# Reading an antibody interface with ribosomal protein uL24

The target is bacterial large ribosomal subunit protein uL24: MYKFKVNDTIQVTAGKDKGRTGKVLEVDPKAHKVLVEGINLYKKHIKPKGNEAGQILTLPRALSVASVALVCPSCGKPTRVGFDASQEPKVRVCHRCRQVINATTTTKKSK

The starting antibody Fv, numbered sequentially along each chain: VH: DVQLQESGPSLVKPSQTLSLTCSVTGDSEDILVWSWIRKFPGNRLEYMGYVFVAGNTYYNPSLKSRISITRDTSKNQYYLDLNSVTTEDTATYYCANSSGEYWGQGTLVTVSA VL: DIVLTQSPATLSVTPGNSVSLSCRASQSVGRDLHWYQQKSHESPRLLIKAASERLSGIPSRFSGSGSGTDFTLSINSVETEDFGMYFCQQNYGYPRTFGGGTKLEIK

This is the structural model for those sequences.
Amino acid sequence: MYKFKVNDTIQVTAGKDKGRTGKVLEVDPKAHKVLVEGINLYKKHIKPKGNEAGQILTLPRALSVASVALVCPSCGKPTRVGFDASQEPKVRVCHRCRQVINATTTTKKSK
Amino acid sequence: DVQLQESGPSLVKPSQTLSLTCSVTGDSEDILVWSWIRKFPGNRLEYMGYVFVAGNTYYNPSLKSRISITRDTSKNQYYLDLNSVTTEDTATYYCANSSGEYWGQGTLVTVSA
Amino acid sequence: DIVLTQSPATLSVTPGNSVSLSCRASQSVGRDLHWYQQKSHESPRLLIKAASERLSGIPSRFSGSGSGTDFTLSINSVETEDFGMYFCQQNYGYPRTFGGGTKLEIK
Repeated sequence: MYKFKVNDTIQVTAGKDKGRTGKVLEVDPKAHKVLVEGINLYKKHIKPKGNEAGQILTLPRALSVASVALVCPSCGKPTRVGFDASQEPKVRVCHRCRQVINATTTTKKSK
Repeated sequence: DVQLQESGPSLVKPSQTLSLTCSVTGDSEDILVWSWIRKFPGNRLEYMGYVFVAGNTYYNPSLKSRISITRDTSKNQYYLDLNSVTTEDTATYYCANSSGEYWGQGTLVTVSA
Repeated sequence: DIVLTQSPATLSVTPGNSVSLSCRASQSVGRDLHWYQQKSHESPRLLIKAASERLSGIPSRFSGSGSGTDFTLSINSVETEDFGMYFCQQNYGYPRTFGGGTKLEIK
């Protein structure tokens, strides 16, 4: 289990976007990176050709997880993520308020 | 300290949209999740949903087709819209931070023909 | 939904006596169980977070215990300002839910 999941909310802790918050769109656990909506944006220029108009695309780049903190939905503050393996299934825990983060309920949701 | 204040109409007709504003003042920069709760006659509390400062939301499934929670971070205000109300939506509406440490005073909204 | 069942619904007590209020969850919520007090014409007030953590400014006569499905709020030597409604609340599952409440009233 990785400390970040798609649809988590994070706050950027370093770099040009420090202090900004956003929703996690993609997680790459091997690279330790997350793609965050509206964060770490860059412009990609598509040059005009013939009668085709050029365009400028604004795209996100993945951030290192070292530069983000999860926003705990329970306490509403950026936090480090712990794990509680004594729960079934294993769950993420907020270091600040010690509450579970986005637990999947143990009741089967017809899936 | 942090202060919350609900505002909006106290009377709404059935089938209309109930719209409320939560205004937050004080030292709230570290609080990134805000919520709406309502209390029905008879002392039953219902958690309606919450919104991150980033704008993403979680809604009680019983309300998902009717509820919208939004925000304006420049005004430090959080908004509740509840569509297609009935008399069963008569309640005192509260805003609070997600941890429940700070609550507004609540506003009674009556839905009546 | 995770149902929180509070008992008793009403608890009559003479000031100075101690009481215990029960909250039972329909499935485990770990320690993600919180206690609120609500007096007449007031907003809910968080007393205990995470089953047992008393908030700053809450009198030490309030204490919480339990984990999993069974939780208790204890009030040692009830004072006249303690009368009112008490609710448990969980953030473990979606949606977040409250218990039905216990009314603490003077005997």

All structures and binding changes here are computational predictions, not experimental observations.

## Round 1: VH p.Asn56Thr

Can threonine stand in for VH Asn56, a CDR-H2 residue that hydrogen-bonds to target Thr9?

Prediction: The variant ranks far lower than the starting design, and the model cannot place it reliably on the target. Threonine is polar too, but its shorter, branched side chain may not reach Thr9.

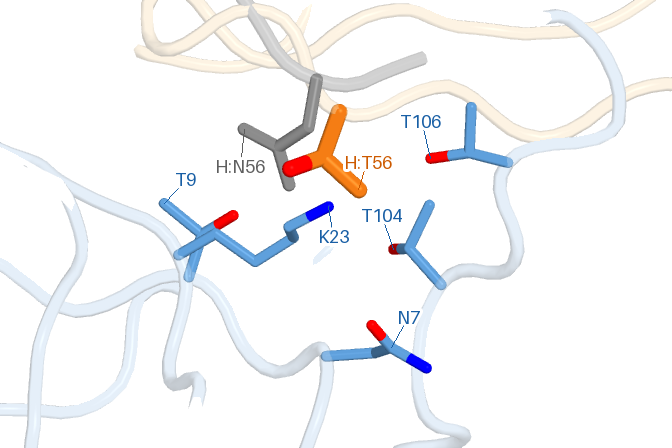
VH p.Asn56Thr beside target Asn7, Thr9 and Lys23, with the old side chain gray, the new one orange and the target blue. Dashes in these pictures mark polar contacts in a single prediction; the text goes by what most predictions agree on, which may be fewer bonds.

## Round 2: VH p.Asn56Lys

What if the long, positively charged lysine takes over from VH Asn56 and its bond to target Thr9?

Prediction: Computed binding goes down sharply, with no dependable pose. Since both a shorter and a longer residue fare badly, the site probably favors the particular reach and bonding pattern of asparagine's amide.

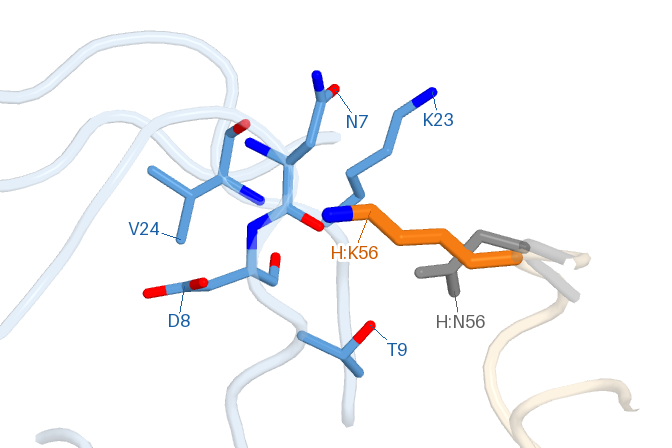
VH p.Asn56Lys laid onto the earlier design's pose, near target Asn7, Thr9 and Lys23.

## Round 3: VH p.Val33Ile + VL p.Tyr92Val

VH Val33 in CDR-H1 rests against target Gly76, while VL Tyr92 in CDR-L3 lies against target Val100 and Ala103. What follows from enlarging the first and shrinking the second?

Prediction: The pair is predicted to be very damaging, and the binding mode becomes uncertain. Isoleucine may crowd the target backbone, or valine may give up useful aromatic packing; their effects cannot be separated.

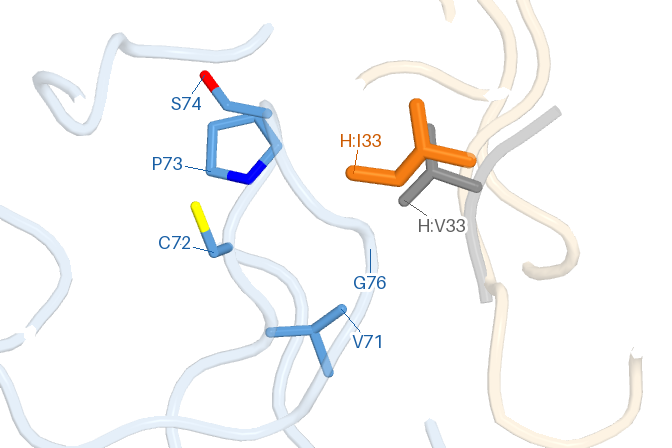
VH p.Val33Ile near target Val71, Pro73 and Gly76.

## Round 4: VL p.Gly30Asp

VL Gly30 in CDR-L1 has no persistent contact with the target. Is there room for aspartate?

Prediction: This is a large predicted loss, with no trustworthy placement. The contacts do not explain it, though the loop may need glycine's flexibility or be unable to accommodate a negative charge.

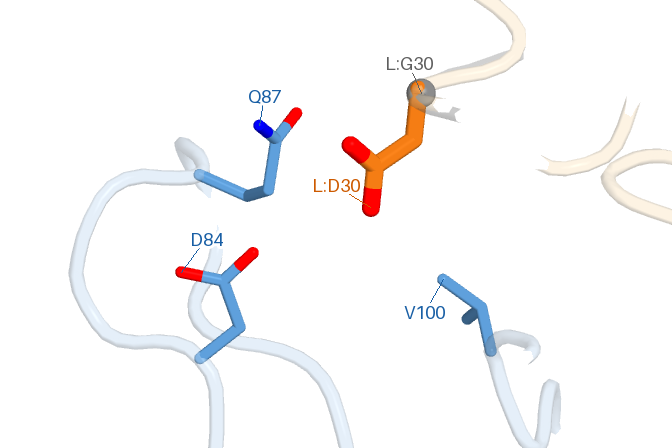
VL p.Gly30Asp with target Asp84, Gln87 and Val100.

## Round 5: VH p.Ser98Gln

VH Ser98 in CDR-H3 hydrogen-bonds to the backbone of target Pro73 and Ser74. Can glutamine do the same job?

Prediction: The design ranks much lower, and its pose is unresolved. Serine bonds at short range, so the longer glutamine likely cannot fit this close to the target loop.

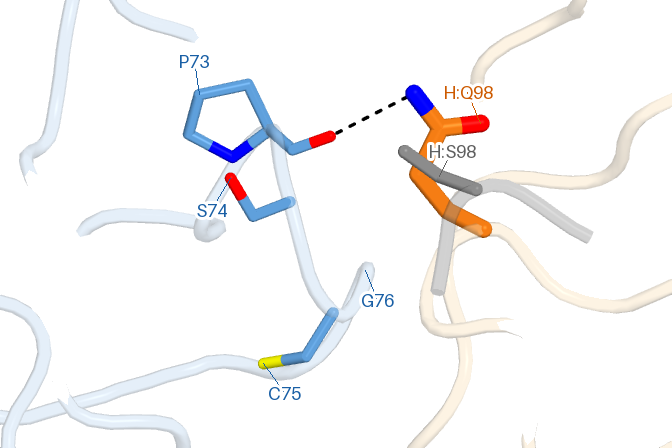
VH p.Ser98Gln beside the target stretch from Pro73 to Gly76.

## Round 6: VH p.Ile31Leu

VH Ile31 in CDR-H1 only grazes target Gly76. Does it matter if leucine moves the side-chain branch one carbon outward?

Prediction: Computed binding goes up, and this variant becomes the current lead. Leu31 settles against target Lys77, whose long hydrocarbon stem can suit a nonpolar neighbor. The pose also shifts, bringing VH Tyr58 against target Thr105, so the benefit may extend beyond the local contact.

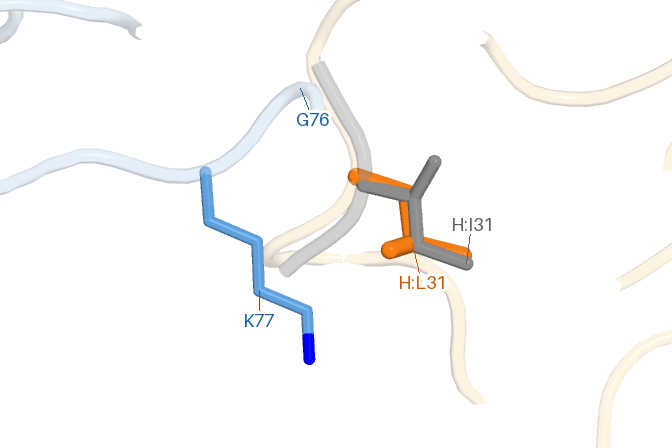
VH p.Ile31Leu with target Gly76 and Lys77.

## Round 7: VH p.Val53His + VH p.Tyr58Thr

In CDR-H2 of the current lead, VH Val53 brushes target Thr21. VH Tyr58 lies against target Thr104 and Thr105, hydrogen-bonding to both backbones and to the Thr104 side chain. How do histidine and threonine compare?

Prediction: Together they are predicted to be advantageous, and both are carried forward. His53 hydrogen-bonds to Thr21, which valine's side chain cannot do, while Thr58 has no lasting target contact. The new bond is a plausible contributor, but neither replacement can be credited alone. Tyrosine's extensive contacts appear dispensable in this combination.

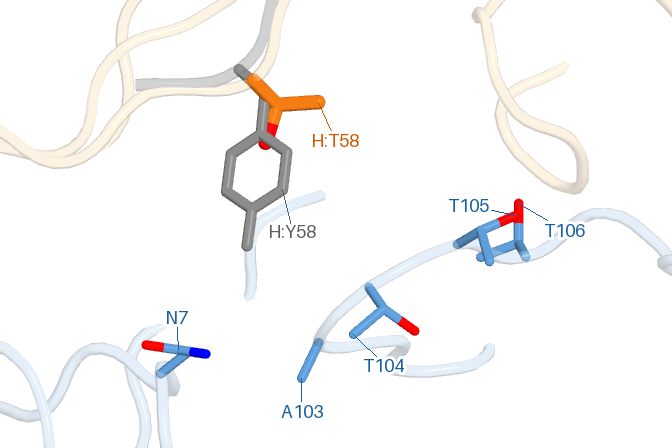
VH p.Tyr58Thr near target Thr104, Thr105 and Thr106.

## Round 8: VH p.Ser98Tyr + VL p.Tyr94Ser

VH Ser98 still bonds to the backbone of target Pro73 and Ser74, and VL Tyr94 in CDR-L3 leans on target Thr105. What happens when they trade residue types?

Prediction: A steep predicted loss follows, and the model finds no convincing arrangement. A bulky residue at VH 98 would fit the crowding suspected in round 5, but losing the VL ring could also matter.

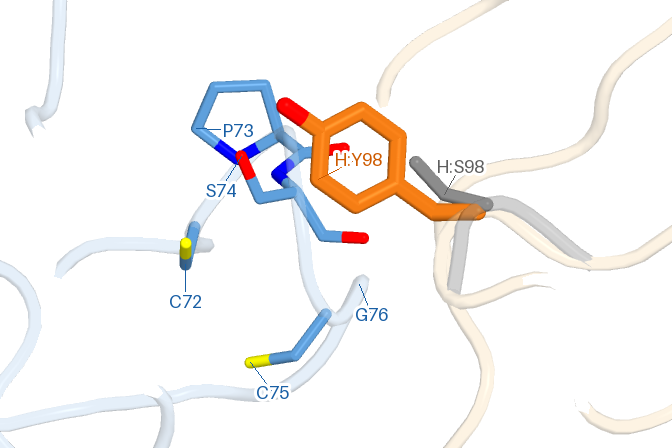
VH p.Ser98Tyr laid onto the earlier design's pose, beside target Cys72 through Gly76.

## Round 9: VL p.Gly93Asn

VL Gly93 in CDR-L3 makes no regular target contact. What does an asparagine side chain bring?

Prediction: The replacement is predicted to be harmful. Asn93 just reaches target Asn102. Elsewhere, VL Asp32 gains a hydrogen bond to the target Val100 backbone, VL His34 bonds to and rests against target Gln99, and VH Asn56 loses its packing with target Lys23. Loop strain might outweigh the added bonds, but the contacts give no clear explanation.

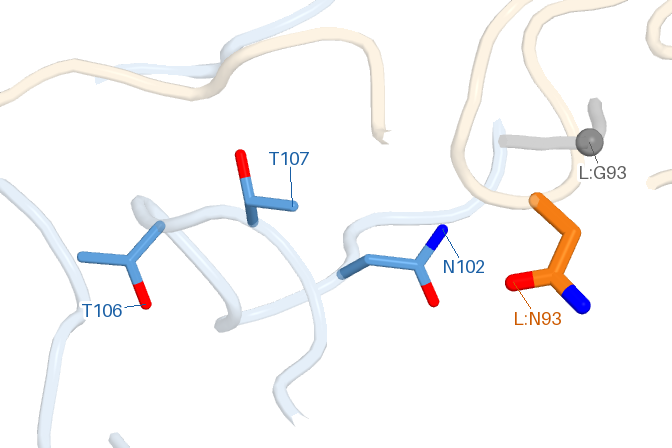
VL p.Gly93Asn with target Asn102, Thr106 and Thr107.

## Round 10: VH p.Thr58Gln

VH Thr58 has no sustained contact with the target. How does the longer glutamine fare here?

Prediction: It ranks higher and joins the current lead. Gln58 makes glancing contact with target Thr104. A flexible polar side chain may suit this threonine-rich loop, although so light a touch explains little of the predicted gain.

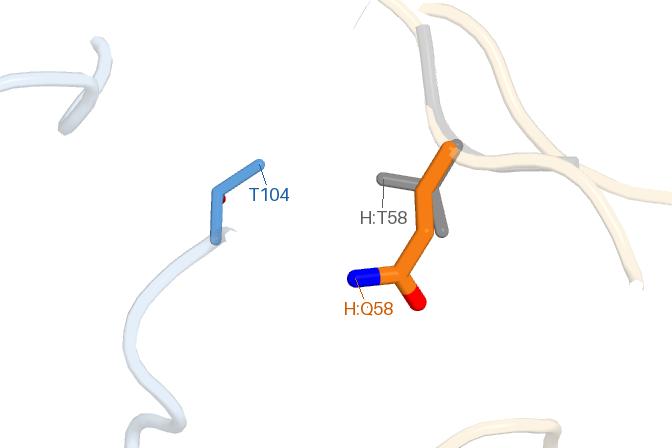
VH p.Thr58Gln and target Thr104.

## Round 11: VH p.Thr57Gln

Next door, VH Thr57 skims target Thr106. What does the same replacement do there?

Prediction: It is predicted to be tolerated, ranking about level with the current lead, which keeps Thr57. Gln57 makes no consistent target contact, suggesting that the original touch contributes little.

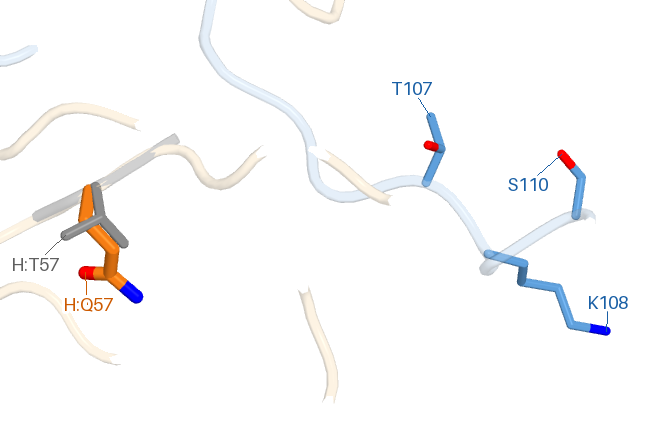
VH p.Thr57Gln with target Thr107, Lys108 and Ser110.

## Round 12: VH p.Leu32Tyr

VH Leu32 in CDR-H1 nestles against target Gln11, Val71 and Pro78, and its backbone hydrogen-bonds to that of target Gly76. How does tyrosine suit this spot?

Prediction: Computed binding falls a long way. Tyr32 keeps the Gly76 bond and the Val71 and Pro78 contacts, hydrogen-bonds to Gln11 and presses against target Thr21. VH Asn56 gains a bond to the target Asn7 backbone, but VH Ala54 loses its backbone bond to Thr21. The larger ring may push CDR-H2 out of its preferred position.

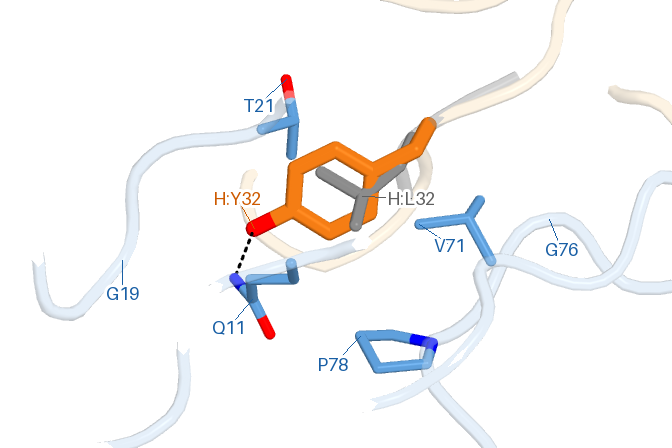
VH p.Leu32Tyr among target Gln11, Thr21, Val71, Gly76 and Pro78.

## Round 13: VH p.Gly55Lys

VH Gly55 sits between target-facing residues of CDR-H2 without a stable contact of its own. Can it take a lysine?

Prediction: The replacement is predicted to be severely damaging, leaving the pose in doubt. No lost contact accounts for this. Glycine may permit a tight turn that positions VH Ala54 and Asn56.

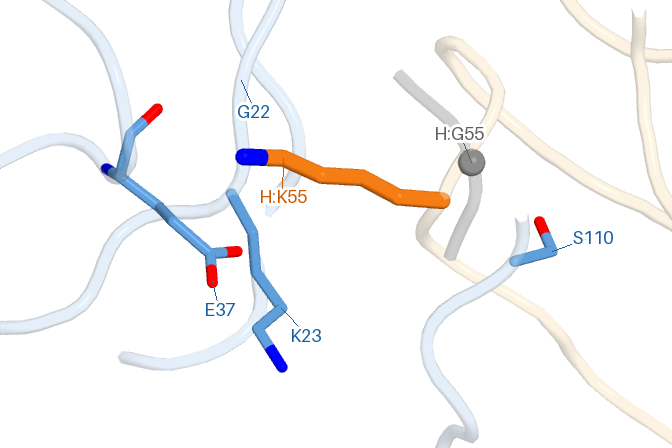
VH p.Gly55Lys laid onto the earlier design's pose, with target Gly22, Lys23, Glu37 and Ser110.

## Round 14: VH p.Trp34Ile + VH p.Ser99Ala

VH Trp34 in CDR-H1 has no enduring target contact. VH Ser99 in CDR-H3 lies against target Cys75 and shares a backbone-to-backbone hydrogen bond with target Ser74. What if both become smaller?

Prediction: The variant ranks far below the current lead and cannot be positioned with confidence. Alanine could in principle keep a backbone bond, so losing tryptophan's support within the antibody fold is one possibility. The missing serine hydroxyl is another, and this pairing cannot distinguish them.

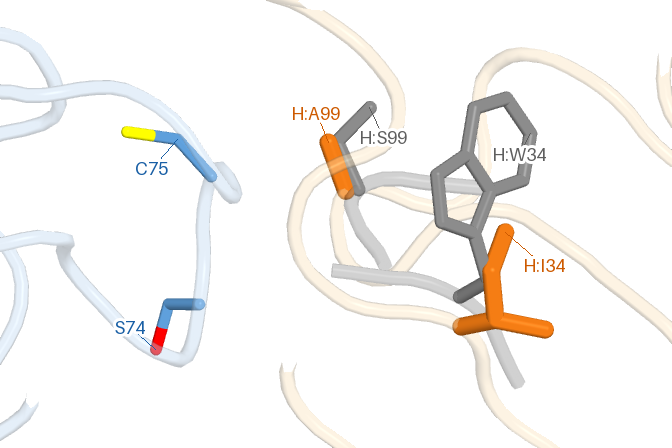
VH p.Trp34Ile + VH p.Ser99Ala, with target Ser74 and Cys75.

## Round 15: VH p.His53Tyr

VH His53 hydrogen-bonds to target Thr21. Can tyrosine, another polar aromatic residue, fill that role?

Prediction: The result is a major predicted loss, with no reliable binding mode. The smaller valine and histidine both allow a pose, so tyrosine may be too long, placing its hydroxyl beyond Thr21.

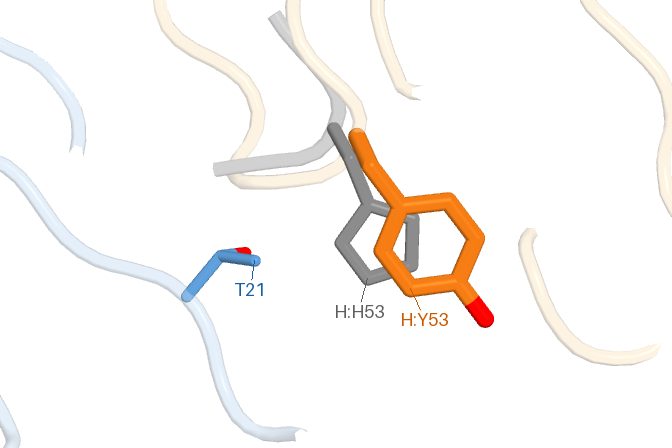
VH p.His53Tyr and target Thr21.

## Round 16: VH p.Leu32Val

What about the shorter valine in place of VH Leu32, which contacts target Gln11, Val71 and Pro78 and bonds through its backbone to target Gly76?

Prediction: Computed binding drops heavily, and no credible pose emerges. Valine may leave the patch underfilled or disturb the backbone bond. Taken with tyrosine, this suggests a close preference for leucine's size and shape.

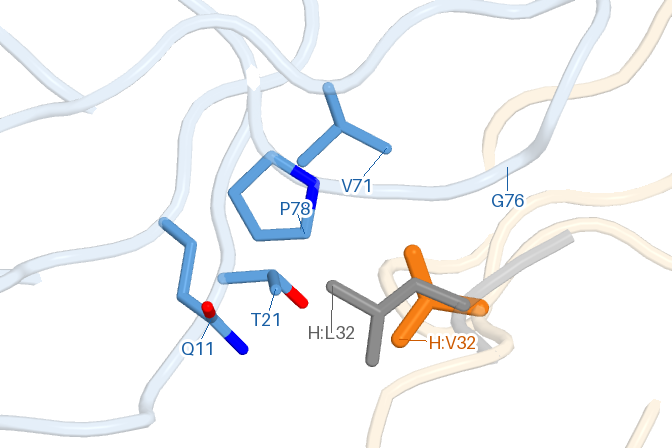
VH p.Leu32Val among target Gln11, Val71, Gly76 and Pro78.

## Round 17: VH p.Asp30Asn

VH Asp30 in CDR-H1 lightly touches target Gly76, Lys77 and Pro78. Does its charge matter when asparagine preserves its shape?

Prediction: The variant ranks lower and is not kept. Asn30 makes the same faint contacts, so the likely difference is a lost attraction to the positive Lys77, even without a defined salt bridge.

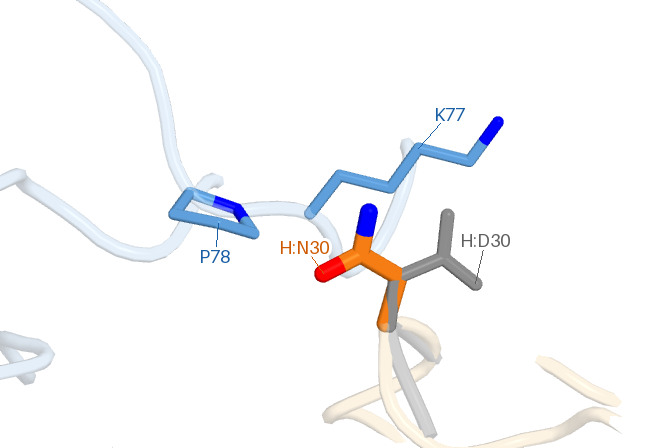
VH p.Asp30Asn beside target Lys77 and Pro78.

## The final design

The best design comes from round 10 and carries VH p.Ile31Leu + VH p.Val53His + VH p.Tyr58Gln, with VL unchanged. It ranks far higher than the start, and its interface is predicted with confidence.

Its sequence is: VH: DVQLQESGPSLVKPSQTLSLTCSVTGDSEDLLVWSWIRKFPGNRLEYMGYVFHAGNTQYNPSLKSRISITRDTSKNQYYLDLNSVTTEDTATYYCANSSGEYWGQGTLVTVSA VL: DIVLTQSPATLSVTPGNSVSLSCRASQSVGRDLHWYQQKSHESPRLLIKAASERLSGIPSRFSGSGSGTDFTLSINSVETEDFGMYFCQQNYGYPRTFGGGTKLEIK

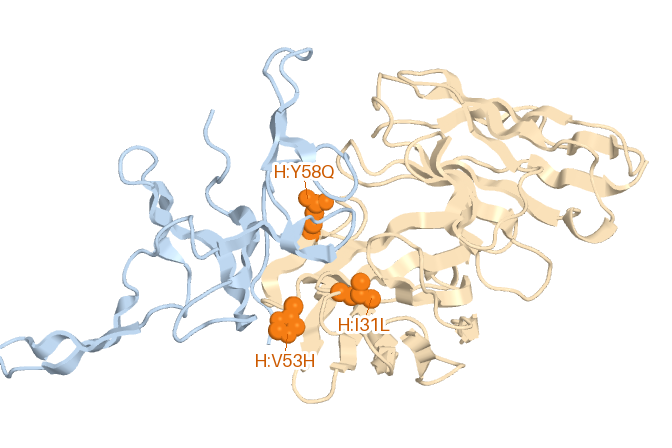
The whole final complex, with the target pale blue, the binder pale orange and the side chains that differ from the start as orange spheres.

## What uL24 wants from a binder

The predictions favor a close fit around target Val71 through Pro78. VH Leu31 and Leu32 supply medium-sized nonpolar side chains, Val33 meets target Gly76, and the rings of Tyr50 and Phe52 cover target Pro73. The target backbone takes hydrogen bonds from VH Leu32, Ser98 and Ser99 and from VL Arg96. A small polar residue is favored at VH 98, and a negative charge at VH 30.

Along the target strands bearing Thr9 and Thr21, the model prefers polar partners of suitable reach: VH Asn56 and His53, backed by the Ala54 backbone. At the edge, glutamine ranks above threonine at VH 58, while VH 57 accepts either. VL Asp32 and Tyr92 add packing against target Gln99 and Val100.

The predictions argue against resizing VH Leu32 or Asn56, adding bulk at VH 98, or lengthening VH 53 to tyrosine. They also favor keeping the loop glycines VH Gly55, VL Gly30 and VL Gly93, since a residue with no target contact is not necessarily free to change. Extra hydrogen bonds are no guarantee of better computed binding, especially when established contacts are lost in exchange.